# Fitting a nanobody to the siroheme decarboxylase beta subunit

The surface this binder covers is a stretch of strands, bordered by a helix and by loops, on the siroheme decarboxylase beta subunit of *Methanosarcina barkeri*. The binder is a 122-residue nanobody with three binding loops, CDR1, CDR2 and CDR3. Every structure and outcome here reflects a computed view of the interface, not a laboratory measurement.

Target sequence: MDKTDVKLLKLVQDGIPITHSPFKGFASELGISEQEVVDRLKNLQKAGKIRRFAASIGHRAIGITANAMCVWNVPDEQIETVGNIMAEFPEVTHCYERPRYPDWPYNLFTMVHSYTPEDCEKVAVRISEATGIRDYTLFFSEREFKKTGVRL

Starting nanobody: QVQLVETGGGLVQPGGSLRLSCTASGFIFRYYYMYWVRQAPGKGLEWLSGIANVNLTTSYARSVKGRFTISRDNAKNTLYLQMNSLQPDDTAVYFCVKVSMDLATGELSHYWGQGTQVTVSS

Residues are numbered sequentially along each chain, not by an antibody scheme. Each design is made from, and compared with, the working design, meaning the best one so far. At first that is the starting nanobody, which cannot be placed on the target with confidence.

## CDR3 and CDR1

Does binding to the target drop with H110→D, in CDR3?

Prediction: Yes, it drops. The nanobody has no reliable placement with either histidine or aspartate here, so no contact explains the result. H110 stays.

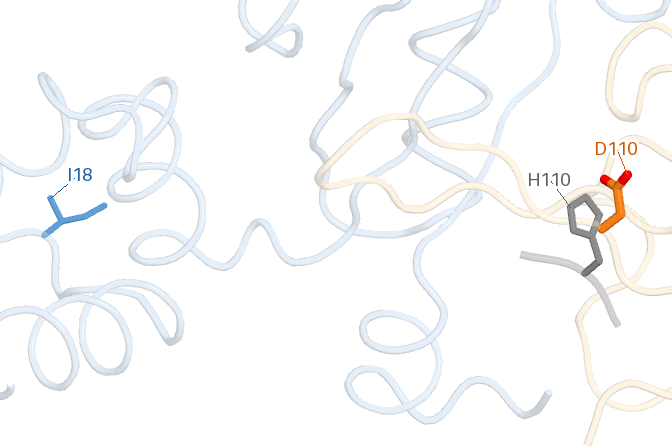
H110→D with target I18, showing the old side chain in gray, the new one in orange and the target in blue. Throughout, dashed lines are the polar contacts of just the one model drawn; the text follows the consensus of the predictions, so the two can differ.

What does Y31→R, in CDR1, do to the interaction with the target?

Prediction: It tightens the interaction slightly. The nanobody now takes up a credible position, with R31 resting against target P117 and F140 and forming a salt bridge to target E118. Arginine plausibly suits this spot because its long stem can lie along nonpolar rings while its positive tip meets the acidic helix. R31 enters the working design.

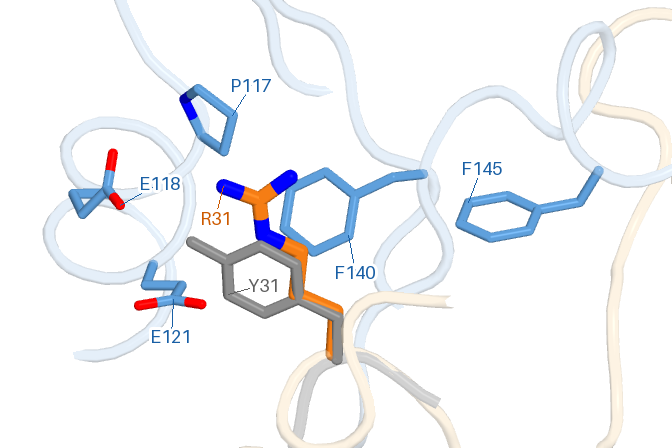
Y31→R with target P117, E118, E121, F140 and F145.

## The binding loops along the target's strands

What is the expected affinity change for A52→G together with T57→S, both in CDR2?

Prediction: None to speak of. A52 only grazes target Y106, Y136 and T137, and glycine keeps just the light touch on T137. At binder position 57, packing against target D135 gives way to a hydrogen bond with it.

Elsewhere, new contacts such as binder N53 against target L138 come with losses, including the salt bridge from binder R30 to target E118. These may cancel out. Neither substitution is kept.

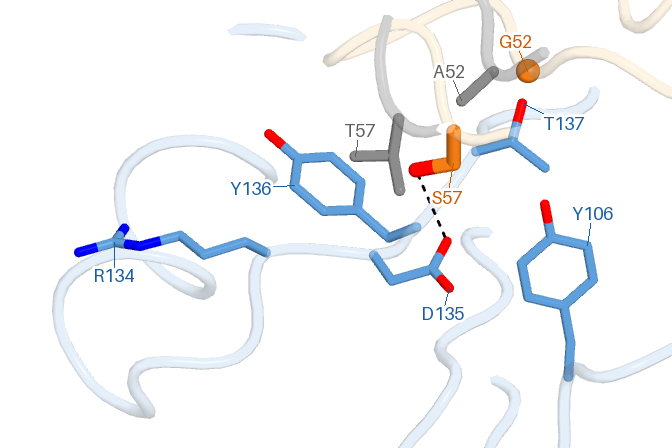
A52→G and T57→S with target Y106, R134, D135, Y136 and T137.

Is R30→Y in CDR1, combined with N55→Q in CDR2, predicted to strengthen or weaken binding?

Prediction: To weaken it. In the working design, R30 forms salt bridges with target E118 and E121, and N55 hydrogen-bonds to the backbone of target R134. After the substitutions, the nanobody can no longer be placed reliably. Losing the positive charge beside the acidic helix is a likely cause, though the longer glutamine could also contribute. Both are discarded.

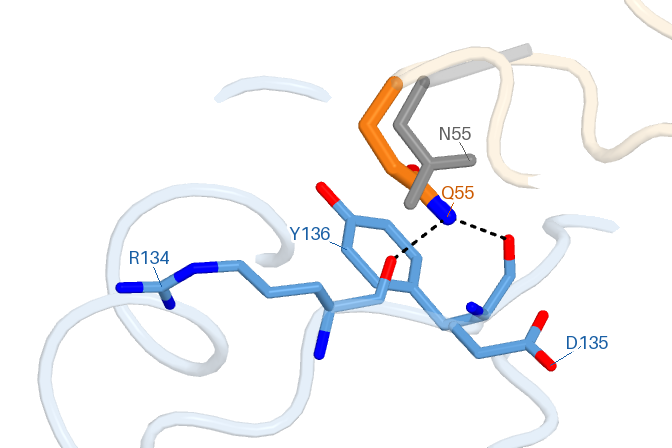
N55→Q with target R134, D135 and Y136.

If we swap in Y33→V in CDR1 and L103→M in CDR3, does the binder hold onto the target any differently?

Prediction: Yes, it loses hold. Binder Y33 lies against target W104, Y106, T137 and F139, while binder L103 nestles among target N67, M69, M111, F139, F140 and S141. With both replaced, the nanobody's position becomes uncertain. Valine may be too short, or methionine too flexible, but their effects cannot be separated. The working design is unchanged.

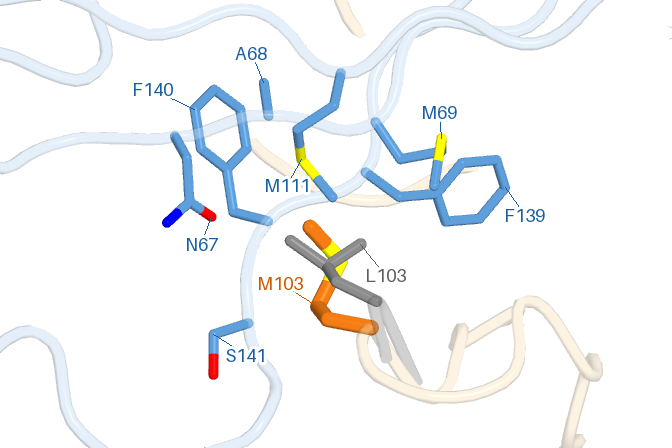
L103→M with target N67, A68, M69, M111, F139, F140 and S141.

Is N55→G, in CDR2, tolerated without loss of affinity?

Prediction: Yes, with affinity about unchanged. Glycine gives up the hydrogen bond to the backbone of target R134 and makes no lasting contact of its own. Meanwhile, binder Y111 gains packing and a hydrogen bond with target L152. Either the asparagine's bond is worth little or the new contacts make up for it. N55 stays.

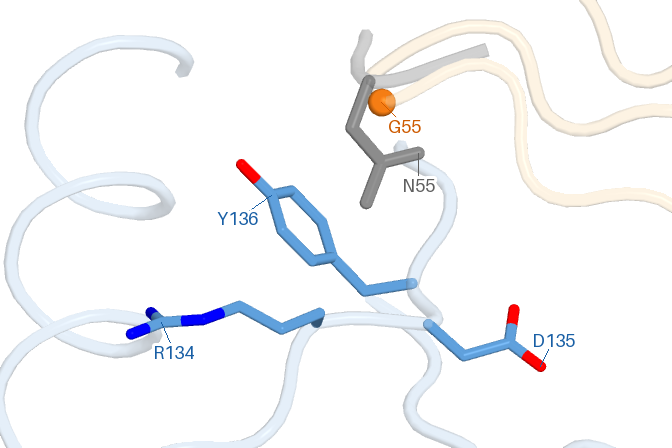
N55→G with target R134, D135 and Y136.

Consider Y33→L in CDR1 with T57→S in CDR2: does binding drop?

Prediction: No, it climbs. Where the tyrosine spreads across target W104, Y106, T137 and F139, leucine packs against F139 alone. S57 keeps threonine's packing against target D135 and adds a hydrogen bond to it. CDR2 also gains packing, with binder A52, N53 and V54 meeting target T137, L138 and E121, respectively.

One reading is that the smaller leucine lets CDR2 settle against the strand. T57→S brings no gain in its earlier pairing, but neither substitution is tested alone, so the credit belongs to the pair. Both enter the working design.

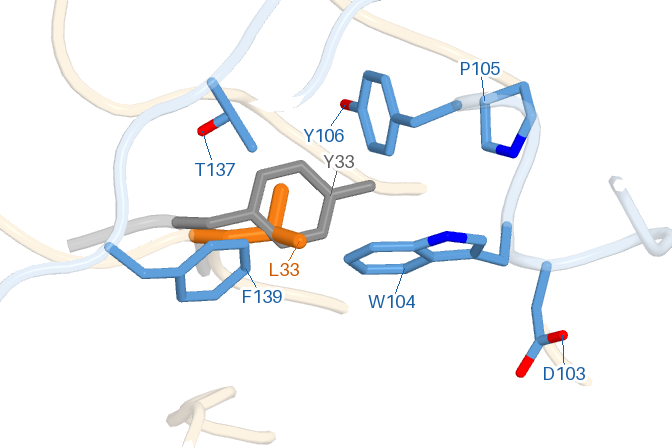
Y33→L with target D103, W104, P105, Y106, T137 and F139.

## CDR2 and the surface around target Y136

What does V54→F do to the interaction?

Prediction: It loosens the interaction slightly. Binder V54 sits against target E121, Y136 and L138, and phenylalanine keeps these neighbours while also reaching target V125. However, binder N53 and S57 lose their packing on target L138 and D135, and binder N55 loses its bond to target R134.

The bulky ring may nudge the rest of CDR2 out of place. New hydrogen bonds from the CDR3 backbone to target K10 and Q13 apparently do not compensate. V54 stays.

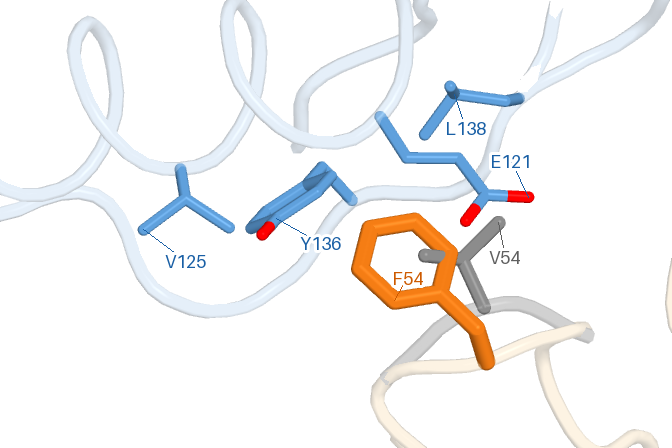
V54→F with target E121, V125, Y136 and L138.

What affinity change is expected from N55→G, now that the working design carries L33 and S57?

Prediction: Essentially none. Here N55 both bonds to the backbone of target R134 and leans on target Y136, and glycine does neither. Binder A52, N53 and V54 also lose their recently gained packing, while binder L33 picks up target W104. The repeated result suggests that the side chain at position 55 is dispensable, but with no gain the substitution is not kept.

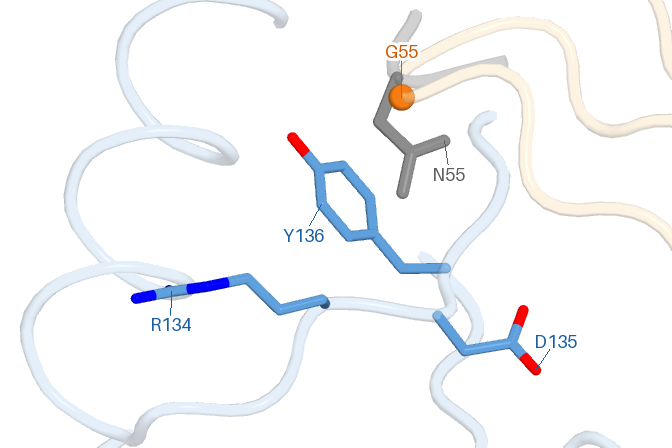
N55→G with target R134, D135 and Y136.

Should S57→G strengthen or weaken binding?

Prediction: It should weaken it. Glycine loses serine's hydrogen bond and packing with target D135 and finds no steady partner. The shifts at binder L33, A52, N53 and V54 match those in the harmless N55→G design just above, which points to the lost D135 contact as the likelier cost. S57 stays.

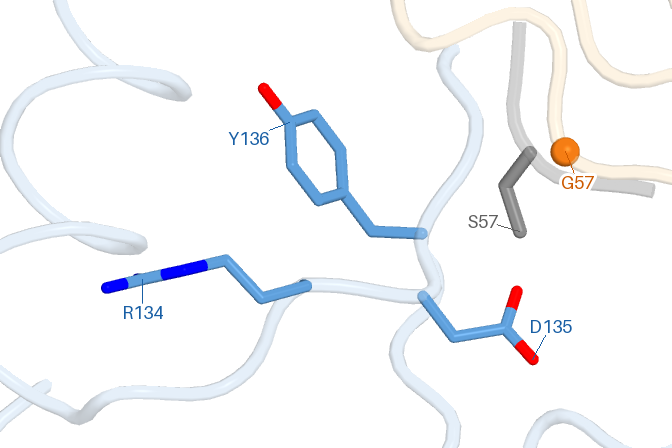
S57→G with target R134, D135 and Y136.

## CDR3 and the surface around target F139

With M101→A swapped in, does the binder hold on any differently?

Prediction: Yes, its hold weakens. Binder M101 reaches into a hydrophobic cluster of target M69, W104 and F139, whereas alanine touches only F139. Binder Y35 also loses a hydrogen bond to the backbone of target D103, and CDR2 loses some packing.

Alanine probably leaves the cluster underfilled, and new contacts from binder V2 to target L152 and binder L108 to target F139 do not seem to make up for it. M101 stays.

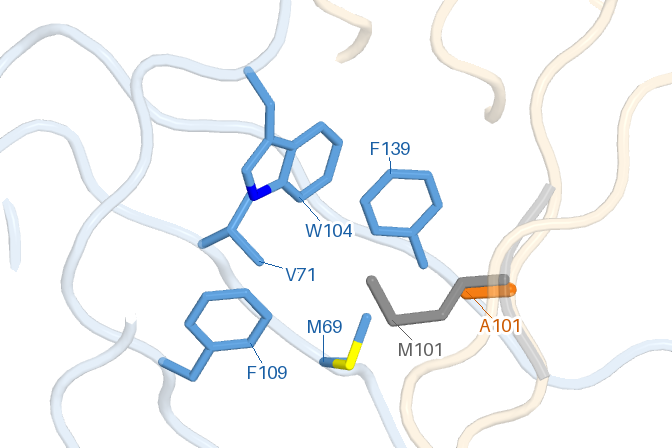
M101→A with target M69, V71, W104, F109 and F139.

## CDR1 and CDR2 across the helix and strand

Are R31→Y in CDR1 and N55→G in CDR2 tolerated together without loss of affinity?

Prediction: No, affinity falls. Tyrosine keeps the packing against target P117 and F140 and adds F145, but offers target E118 a hydrogen bond in place of a salt bridge. Binder R30 loses its bridge to E118 too, and G55 again lets go of target R134 and Y136.

Because N55→G alone is neutral in this working design, the lost charge at position 31 is the stronger suspect. Neither substitution is kept.

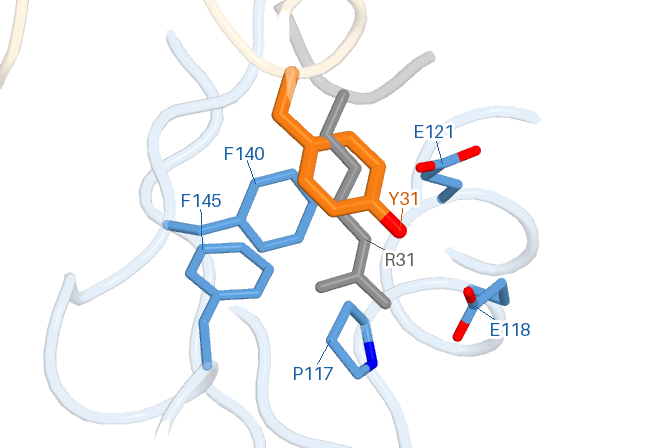
R31→Y with target P117, E118, E121, F140 and F145.

Does binding drop with S57→H, in CDR2?

Prediction: No, it rises. Histidine preserves the hydrogen bond and packing with target D135 and also lies against target R134. Its polar ring seems to cover more surface while still doing serine's job. The gain comes even though binder Y35 loses its bond to the backbone of target D103. H57 enters the working design.

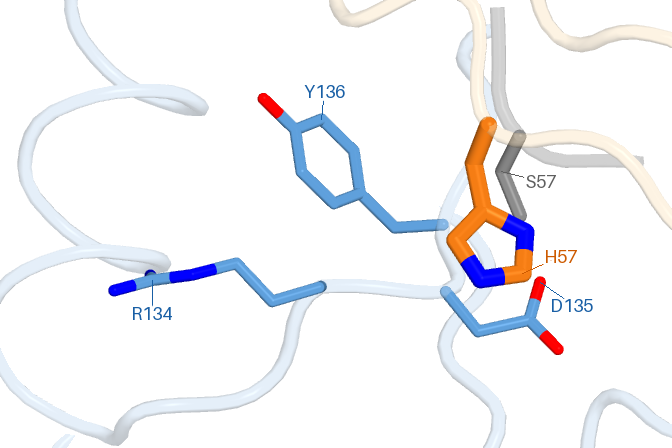
S57→H with target R134, D135 and Y136.

What do Y32→H in CDR1 and N53→H in CDR2 do to the interaction?

Prediction: They loosen it greatly. Binder Y32 hydrogen-bonds to target E142, but the shorter histidine makes no stable contact. H53 keeps asparagine's bond to target T137 and its packing against target L138, yet loses the bond to the L138 backbone.

The salt bridges from binder R30 and R31 to the target helix also disappear, suggesting a wider disturbance of CDR1. Neither substitution can be blamed alone, and both are discarded.

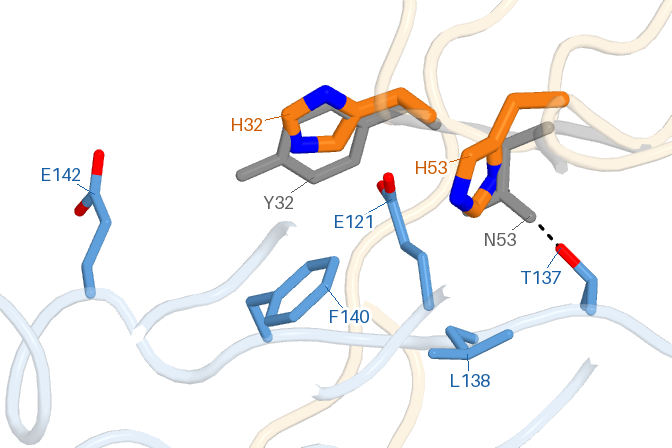
Y32→H and N53→H with target E121, T137, L138, F140 and E142.

What is the expected affinity change for R31→Y on its own?

Prediction: A decrease. Tyrosine rests against target P117 and F140, as arginine does, and adds target E121, but the salt bridge to target E118 again becomes a hydrogen bond. Binder Y32 gains packing with target E142, while binder H57 loses it with target R134. This isolated substitution supports the inference that charge at position 31 matters more than extra aromatic contact. R31 stays.

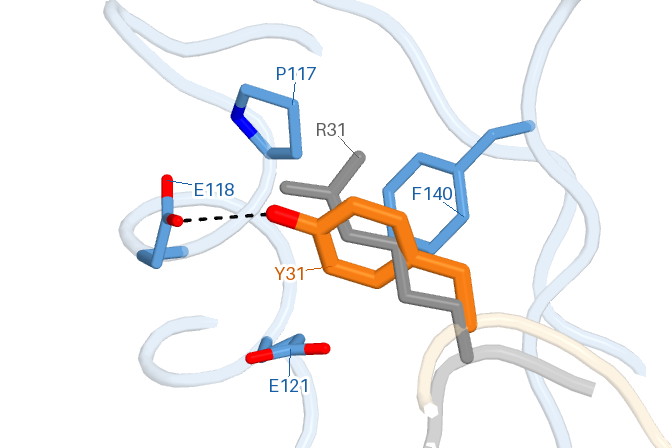
R31→Y with target P117, E118, E121 and F140.

## The whole interface

The best design overall carries Y31→R, Y33→L and T57→H, the last reached by way of serine. It is predicted to bind far better than the starting nanobody, with moderate confidence in the modelled interface.

Final nanobody: QVQLVETGGGLVQPGGSLRLSCTASGFIFRRYLMYWVRQAPGKGLEWLSGIANVNLHTSYARSVKGRFTISRDNAKNTLYLQMNSLQPDDTAVYFCVKVSMDLATGELSHYWGQGTQVTVSS

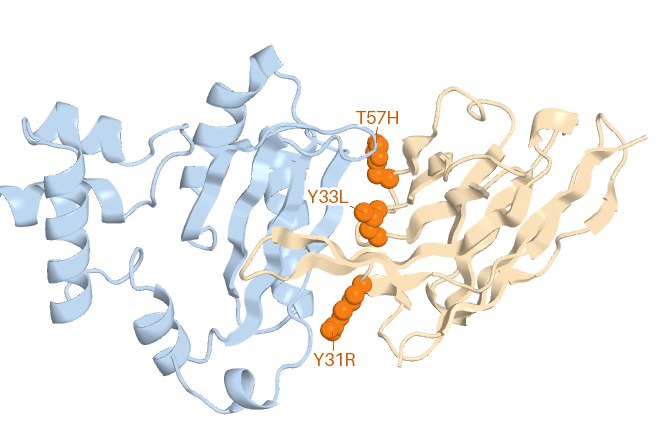
The final complex, with the target in pale blue, the binder in pale orange and the side chains that differ from the start as orange spheres.

What does this target want from a binder?

At the target's acidic helix, the predictions favor positive charge: binder R31 pairs with target E118, and binder R30, never tested alone, with E118 and E121. Binder Y32 and K98 supply polar partners for target E142.

Around target F139, they favor nonpolar side chains with enough reach. The evidence is clearest for binder M101, while L33 and L103 are tested only in paired substitutions.

Along target R134 to L138, they favor a hydrogen-bonding side chain at binder position 57, with histidine the best of those tried, and valine slightly over phenylalanine at 54. Binder N53 bonds to the strand, whereas position 55 tolerates glycine.

The predictions argue against tyrosine at binder position 31, glycine at 57, alanine at 101 and aspartate at 110. They also disfavor the pairs R30→Y with N55→Q, Y33→V with L103→M and, most strongly, Y32→H with N53→H.